# Tuning a nanobody against a copper-binding protein from Erythrobacter aureus

Our target was a copper-binding protein from the bacterium Erythrobacter aureus, or possibly one domain of it. The site ran across several strands and the beginning of a helix, flanked by arginine-bearing loops near the two ends of the chain.

The target sequence: MTNARRFSPIFVATVTPASIATGTAKNGNDYAKMQGATVQQDGKADKTMTVMAFGDQHAEVADHLIEGQPVDLAVQYDGGSLKVIGLPRAKAA

The starting binder, a nanobody of 119 residues: EVQLLESGGGLVQPGGSLRLSCAASGRISRIHIMAWFRQAPGKERELVSEIDNNGNAEYADSVKGRFTISRDNSKNTLYLQMNSLKPEDTAVYYCNALIVTYSGQYDYWGQGTLVTVSS

The two are predicted to dock like this:
């Protein structure tokens, strides 16, 4: 399509956080920063990346973020890191 | 399944304004990305703007500074405020919803609403 979307492609990855730092940004958005996270995608080599979740997208996933435990997330590249878009939805029946 | 219904299109003079609405049948908070696309006669459908659940928005270069996308989760509605309209903005405008699943992505589309910018 000659008029592709402007957001980076969104994909599902299995993310295993190594450490999780949380806080509240100046705009009032709560966040989680997952430094050194293992990021796994089907058909691709594992990567170590920073993964960030902000605001409502963070709120959606927060209870699923546990150091050392894998979680499936909808993510997109944001510079040299990944931004959490939310939880993947169940596939349509 | 998400059903989308656009409204607010019409005839407007150059320099005028319109506000498009898109009502959704489900919770828009479960939709990862919402967007407006448009298609002018004889042209391919093109992205106008898109917005994520945090309110982060992107715009086509041709509409930056003139159009504003927004969403209201409490009313389950996506908006497009269109200012400083030009004849080249004439098109059918479509609401789009993107849901990312474990197995892939699904796009849902509205029926479209016609915007005509003409003197």
């Amino acid at each position: 399509m000659t008029n592709a979307r402007r957001f980076s492609p969104i994909f599902v990855a299995t993310v295993t956080p190594a450490s999780i730092a949380t806080g509240t940004a100046k705009n009032g958005n709560d966040y989680a920063k997952m430094q050194g996270a293992t990021v796994q995608q089907d058909g691709k080599a594992d990567k170590t990346m920073t993964v960030m979740a902000f605001g409502d997208q963070h709120a959606e996933v927060a209870d699923h973020l546990i150091e050392g435990q894998p979680v499936d997330l909808a993510v997109q590249y944001d510079g040299g890191s990944l931004k959490v878009i939310g939880l993947p939805r169940a596939k349509a029946a | 399944e998400v059903q989308l219904l656009e409204s607010g299109g019409g005839l407007v003079q150059p320099g005028g304004s319109l506000r498009l609405s898109c009502a959704a049948s489900g919770r828009i908070s479960r939709i990862h990305i919402m967007a407006w696309f448009r298609q002018a006669p004889g042209k391919e459908r093109e992205l106008v703007s898109e917005i994520d659940n945090n309110g982060n928005a992107e715009y086509a270069d041709s509409v930056k500074g003139r159009f504003t996308i927004s969403r209201d989760n409490s009313k389950n509605t996506l908006y497009l405020q269109m200012n400083s309209l030009k004849p080249e903005d004439t098109a059918v405008y479509y609401c789009n919803a993107l849901i990312v699943t474990y197995s892939g992505q699904y796009d849902y589309w509205g029926q479209g609403t016609l915007v005509t910018v003409s003197s």

Every structure here was computed, and every effect on binding was a judgment drawn from the modelled interface rather than a measurement. Residues were numbered sequentially along each chain, without an antibody numbering scheme.

At the start, the binder's CDR1 and CDR3 loops gathered around the target's Arg89. The binder's Glu50 and Asp107 formed salt bridges with target Arg5, while CDR2 also reached target Lys83 and the stretch from Phe54 to Gln57. At each step, a script made a mutation in the best design so far, which we will call the working design.

## 1. R30S

We began in CDR1 with R30S, which was predicted to impair binding severely. The binder's Arg30 had lain against target Arg89, despite their shared positive charge, and had hydrogen-bonded to it through its own backbone. Serine hardly reached that residue. Arginines can stack their flat ends and long stems, so the packing may have been worth more than the repulsion cost.

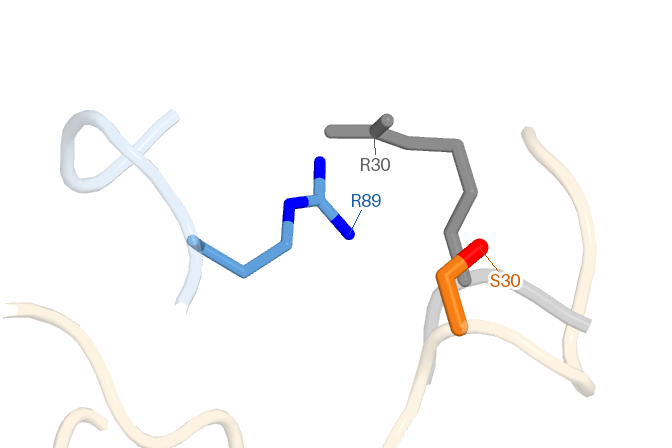
R30S beside target Arg89, with the old side chain in gray, the new one in orange and the target in blue. Here and below, any dashes link polar atoms that lie close in one sampled model; the description keeps to bonds found in a majority of the models.

## 2. Y102F

With Y102F, in CDR3, predicted affinity stayed about the same. Like tyrosine, phenylalanine rested on the target's Asp72, Pro88 and Arg89 and paired its backbone with that of Arg89. The hydroxyl therefore seemed to contribute little. With nothing gained, the working design kept its tyrosine.

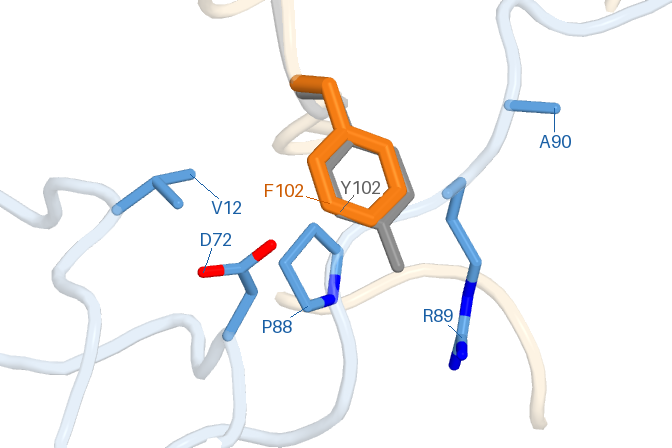
Y102F among target Val12, Asp72, Pro88, Arg89 and Ala90.

## 3. Y102W

At the same position, the Y102W variant was predicted to bind far worse. Tryptophan covered the same target residues as tyrosine and even added a hydrogen bond to Asp72, but the backbone pairing with target Arg89 disappeared. A plausible reading was that making room for the larger ring pulled the main chains out of alignment, a loss the new bond could not repay.

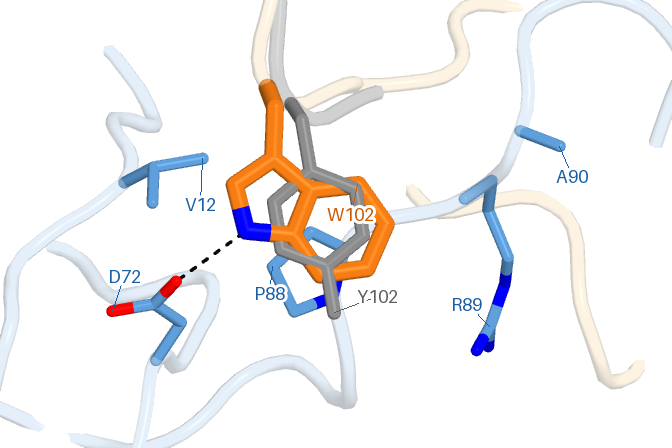
Y102W with target Val12, Asp72 and Pro88 through Ala90.

## 4. D107F

Further along CDR3, D107F was expected to hurt badly. The binder's Asp107 had formed a salt bridge with target Arg5, which an uncharged ring cannot do. The variant could not be placed reliably on the target, so its contacts were unknown, but removing an acid beside an arginine-rich loop was a likely cause.

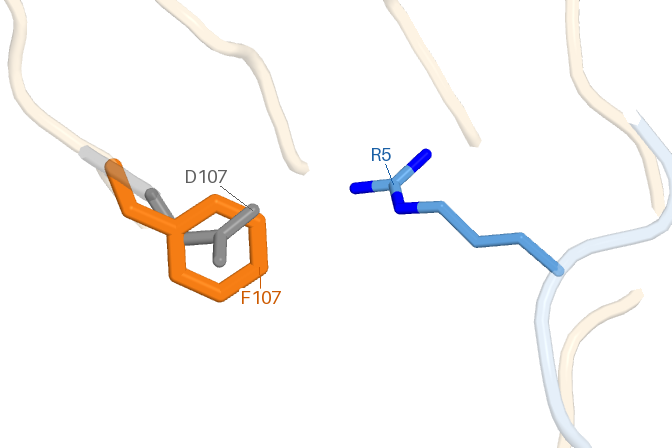
D107F near target Arg5, with the variant laid onto the earlier design's pose.

## 5. L98W

Predicted affinity decreased with L98W, also in CDR3. Leucine had only grazed the target's Arg5 and Ile10, whereas tryptophan settled against Arg6 and Ile10. Elsewhere, the binder's Asn54 lost its hydrogen bond to the backbone of target Gln57. The extra bulk may have bought local contact at the expense of the wider fit.

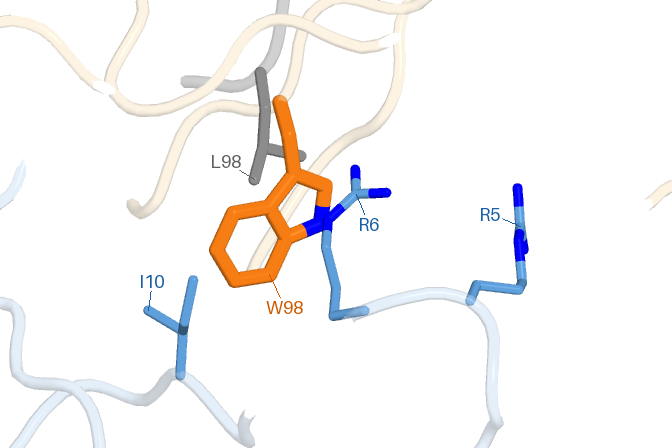
L98W alongside target Arg5, Arg6 and Ile10.

## 6. I51L

I51L, in CDR2, was predicted to impair binding greatly. Neither side chain did more than brush target Phe7, so direct contact did not explain the result. Nearby, however, the binder's Asn54 lost its hydrogen bonds to the backbone of target Phe54, Asp56 and Gln57, while its neighbour Asn53 picked up new contacts. Ile51 may have served as a support that held CDR2 in shape.

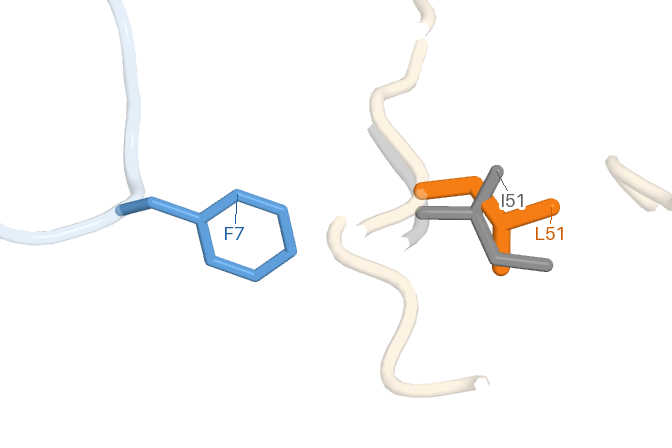
I51L and target Phe7.

## 7. Y59E

The next CDR2 variant, Y59E, was predicted to bind worse. The backbone of the binder's Tyr59 had hydrogen-bonded to target Arg6. Glutamate lost that bond and formed no salt bridge in its place, and the binder's Asn54 gave up hydrogen bonds to target Phe54 and Gln57. A complementary charge apparently offered little without the geometry to pair it.

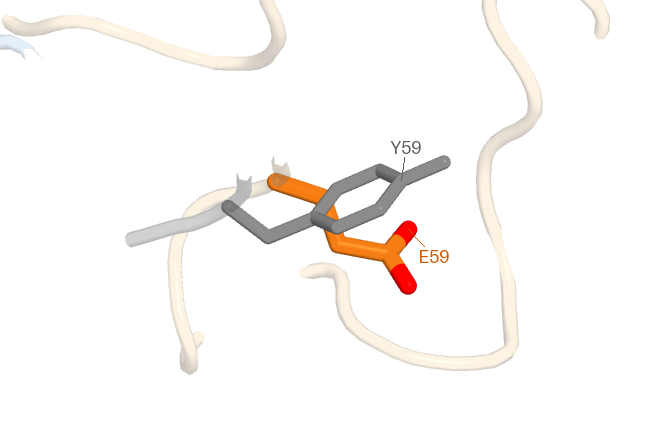
Y59E, with no target residue close enough to be drawn.

## 8. N54R

N54R was expected to hurt binding. In CDR2, Asn54 had hydrogen-bonded to the target backbone at Phe54, Asp56 and Gln57, and to the Gln57 side chain. Arginine reached further across the target, lying along Gln57, Lys83 and Ile85, bonding to Gln76 and forming a salt bridge with Asp78. Meanwhile, the binder's Asp52 lost its salt bridge with target Lys83. The new contacts seemed a poor trade for the compact polar network they replaced.

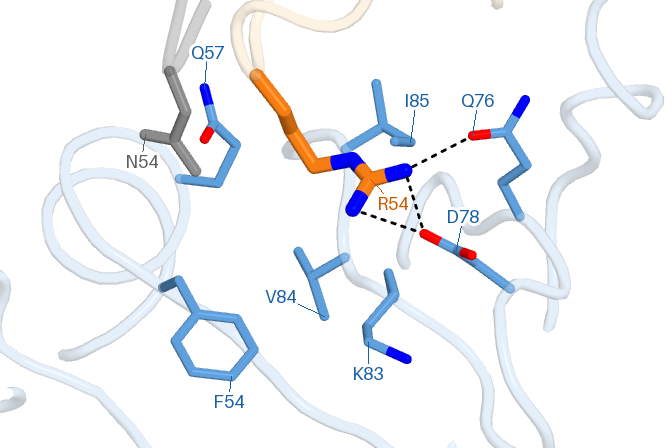
N54R with target residues including Phe54, Gln57, Gln76, Asp78, Lys83 and Ile85.

## 9. N54Q

With N54Q, predicted affinity decreased as well. Glutamine carries the same amide as asparagine on a chain one carbon longer, yet it merely leaned on target Gln57 and made none of the old hydrogen bonds. Together with the arginine result, this suggested that reach mattered here, with asparagine placing its amide at a suitable distance from the target backbone. The working design was still the starting sequence.

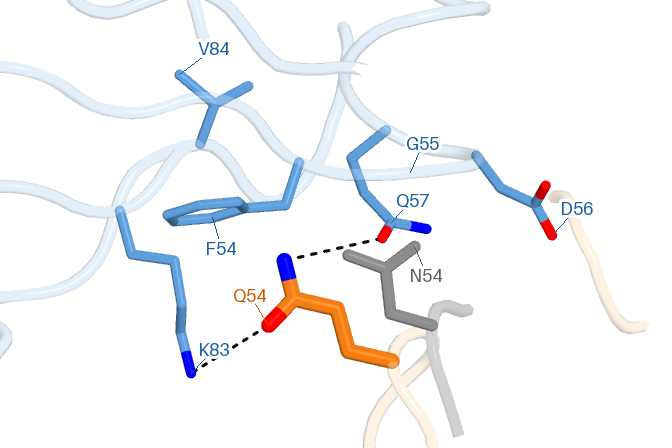
N54Q beside target Phe54 through Gln57, Lys83 and Val84.

## 10. Y102T

Back in CDR3, Y102T was predicted to improve binding, and it entered the working design. Threonine gave up the ring's packing against target Asp72 and Arg89, but still touched Pro88 and kept the backbone pairing with Arg89. That pairing had also survived with phenylalanine and failed with tryptophan, so it appeared to matter more than an aromatic ring.

The whole binder shifted too. Its Phe37 moved from target Arg5 to Ala4 and Arg6, its His32 gained contact with target Gly86, and its Ile33 left target Phe7 and Ile10. The benefit may have come from this new seating, or from threonine's preference for an extended backbone.

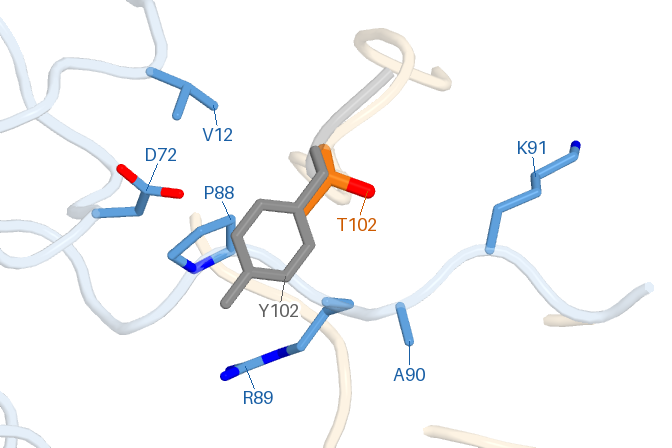
Y102T with target Val12, Asp72 and Pro88 through Lys91.

## 11. R30S

R30S returned on the new working design, and predicted affinity decreased sharply. Here the binder's Arg30 had lain against target Arg89 and also bonded to the backbone of target Ala90. Serine retained the main-chain hydrogen bond to Arg89 but lost the rest, and the pose shifted, undoing contact changes from the previous step. Both tests of serine removed the packing against Arg89, which pointed to the long side chain as the valuable part.

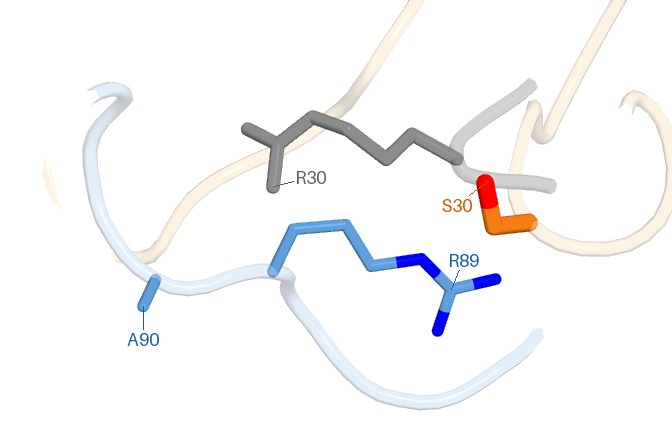
R30S next to target Arg89 and Ala90.

## 12. N54R

Tried again, now alongside the binder's Thr102, N54R was predicted to impair binding severely. Asparagine had sat against target Gly55 and bonded to the backbone of Asp56. Arginine abandoned these for the target's Gln57, Lys83 and Ile85 and a salt bridge with Asp78. The binder moved as well, its Phe37 returning to target Arg5. In either background, a long side chain seemed ill suited to this position.

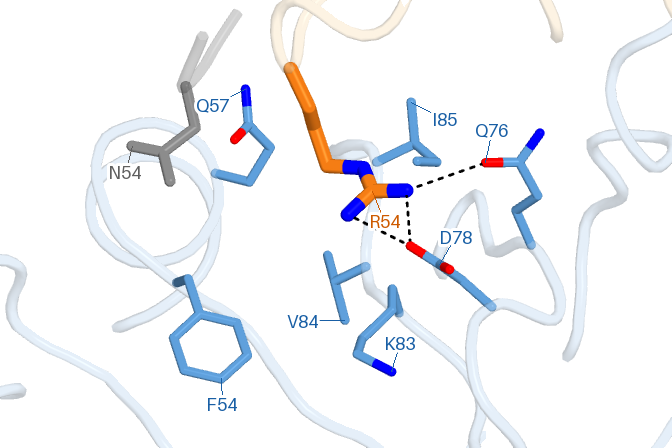
N54R among target Phe54, Gln57, Gln76, Asp78 and Lys83 through Ile85.

## 13. D52Y

D52Y, in CDR2, was expected neither to help nor to hurt appreciably. Aspartate's salt bridge with target Lys83 gave way to a tyrosine that hydrogen-bonded to target Gln76 and Lys83 and rested against both and Ile85. The binder's Glu58 took up a salt bridge with Lys83, while its Glu50 and Asn54 lost bonds to target Gln76 and Asp56, respectively. Gains and losses apparently cancelled, and Asp52 stayed.

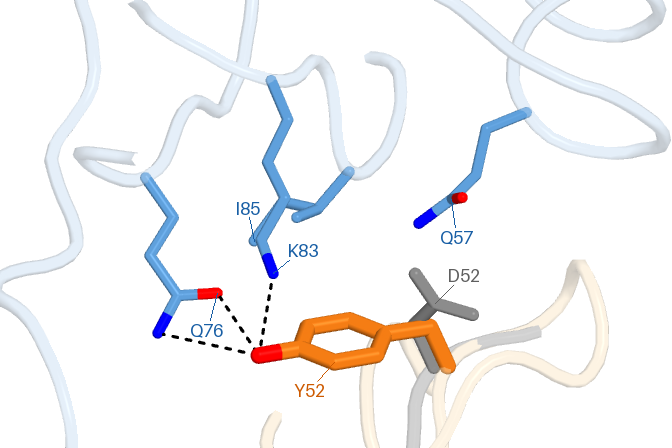
D52Y facing target Gln57, Gln76, Lys83 and Ile85.

## 14. D52L

The D52L variant was predicted to bind much worse. Leucine found hydrophobic contact with target Ile10 but had no polar group to offer target Lys83. The binder's Glu50 and Asn54 also lost the same bonds as in the previous step. Since tyrosine had been tolerated, position 52 seemed to require a polar partner for the lysine, though not necessarily a charged one.

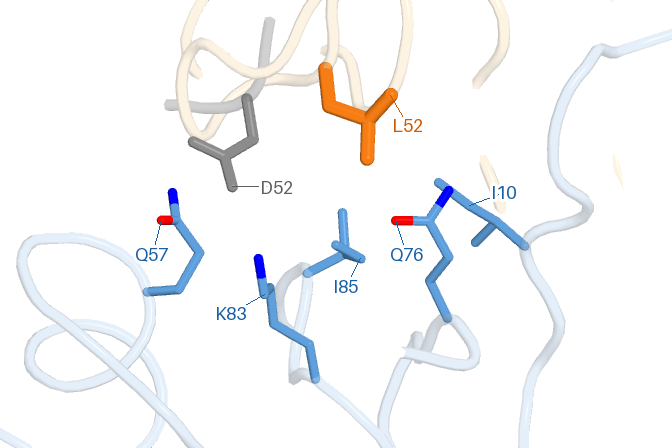
D52L with target Ile10, Gln57, Gln76, Lys83 and Ile85.

## 15. E58R

Predicted affinity increased with E58R, a charge reversal in CDR2 that was carried forward. Glutamate had simply rested on target Phe7. Arginine preserved that contact, hydrogen-bonded to target Ser8 and the backbone of Tyr77, and formed a salt bridge with target Asp78. These gains probably outweighed the nearby positive charge of target Lys83 and the loss of contact between the binder's Thr102 and target Pro88. Arginine at binder position 54 had reached Asp78 too, but from position 58 it did so without sacrificing Asn54.

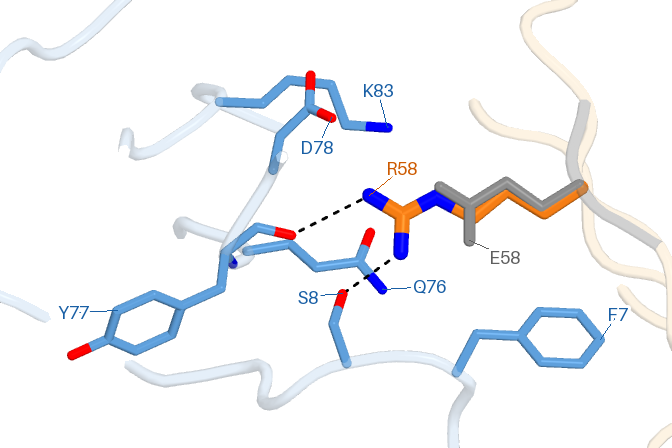
E58R amid target Phe7, Ser8, Gln76, Tyr77, Asp78 and Lys83.

## 16. L98Y

On the working design carrying E58R/Y102T, L98Y was expected to hurt binding. By now the binder's Leu98 nestled against target Arg6 and Ile10, and tyrosine touched the same residues. The binder's Gln105, however, lost its packing against Ile10. As with tryptophan earlier, an aromatic ring may have been more than this space could comfortably hold.

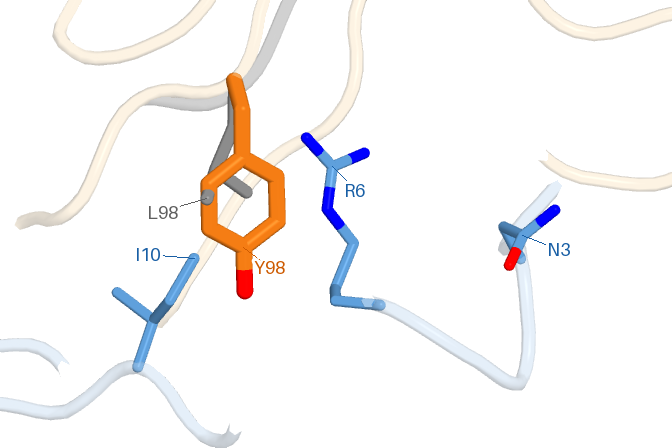
L98Y near target Asn3, Arg6 and Ile10.

## 17. N53Y

N53Y, in CDR2, was predicted to impair binding. Asparagine had only skirted the target's Asp56, Gln57 and Arg89, whereas tyrosine pressed against Asp56. The binder's Arg30 gained a salt bridge with target Glu60 and lost its bond to the backbone of target Ala90. Diverting Arg30 may have been costly, but with contacts gained as well as lost, the cause was unclear.

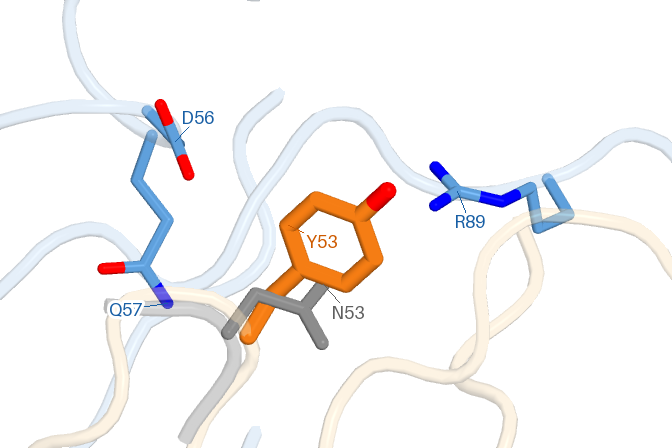
N53Y beside target Asp56, Gln57 and Arg89.

## 18. H32Y

With H32Y, in CDR1, the binder was predicted to bind far worse. Tyrosine reproduced histidine's contacts, lying on target Ala74, Ile85, Gly86 and Arg89 and bonding to the backbone of Leu87. Its neighbours changed, however: the binder's Arg30 lost its backbone hydrogen bond to target Arg89, and the binder's Ile33 moved from target Ile85 to Ile10. The larger ring may have nudged CDR1 out of position.

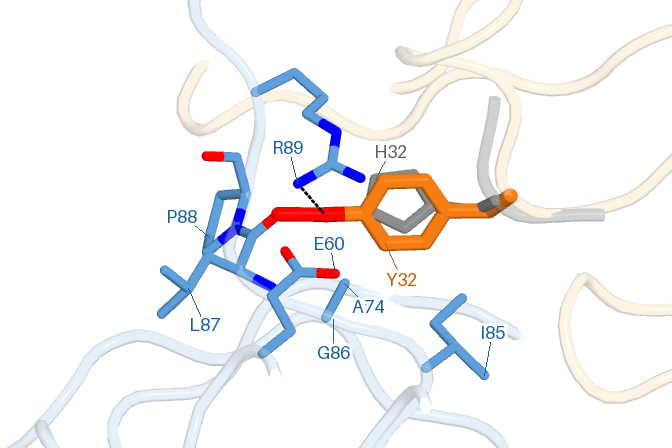
H32Y with target Glu60, Ala74 and Ile85 through Arg89.

## 19. L98A

Predicted affinity decreased with L98A. Alanine scarcely reached target Arg6 and Ile10, where leucine had packed, and Arg6 also lost its contact with the binder's Phe37 and its salt bridge with the binder's Glu50. With both larger and smaller replacements faring worse, leucine appeared to suit the size of this space, and it was retained.

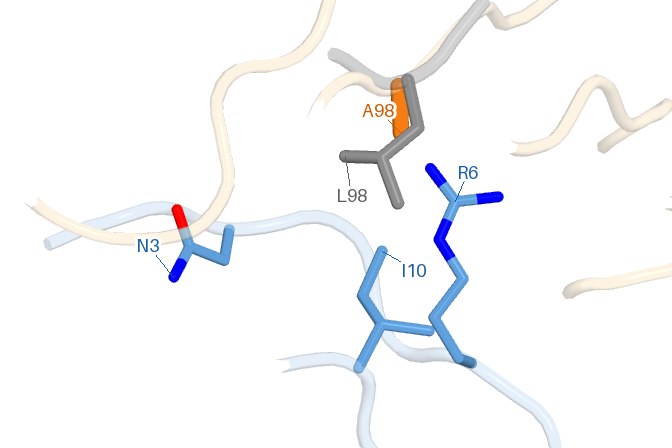
L98A alongside target Asn3, Arg6 and Ile10.

## The final design

The best design overall carried E58R/Y102T and was predicted to bind far better than the starting nanobody.

Its sequence: EVQLLESGGGLVQPGGSLRLSCAASGRISRIHIMAWFRQAPGKERELVSEIDNNGNARYADSVKGRFTISRDNSKNTLYLQMNSLKPEDTAVYYCNALIVTTSGQYDYWGQGTLVTVSS

Its interface was modelled with confidence. Target Arg6 had taken over the role first played by Arg5, forming salt bridges with the binder's Glu50 and Asp107 and a hydrogen bond with its Asn96. Beside it, target Phe7 lay against the binder's Leu47, Glu50, Arg58 and Ala60.

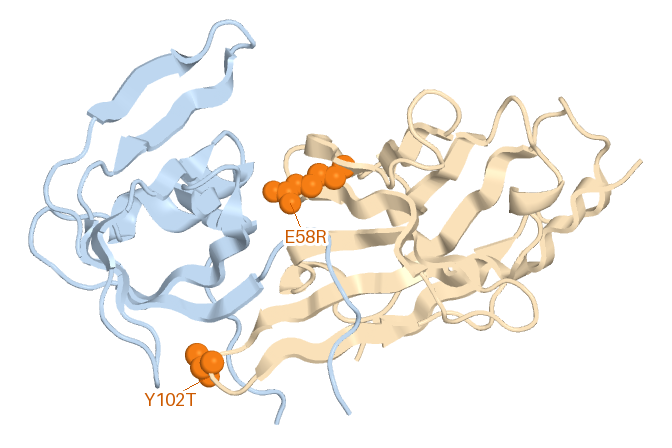
The whole final complex, with the target in pale blue, the binder in pale orange and the side chains changed by E58R/Y102T as orange spheres.

## What this target wanted from a binder

Around target Arg89, the predictions favored a long arginine at binder position 30, a compact histidine at 32, and backbone pairing through positions 100 and 102, with threonine the best residue tried at 102. At the target's N-terminal loop, they favored an acid at binder position 107 and a medium-sized hydrophobic leucine at 98. The binder's Glu50 and its framework residues Phe37 and Leu47 also lined this region, although no mutation tested them.

In CDR2, the predictions favored isoleucine at 51, a polar partner for target Lys83 at 52, and a short asparagine at 54 to meet the target backbone. At 58 they favored arginine, which could lie on target Phe7 while reaching Asp78.

They argued against larger rings at binder positions 32, 53 and 98, tryptophan at 102, longer side chains at 54, much shorter ones at 30 and 98, glutamate at 59, and purely hydrophobic replacements for the acids at 52 and 107. Above all, they favored keeping the backbone hydrogen bonds around target Arg89 and Phe54 through Gln57, whose loss new side-chain contacts seldom made up for.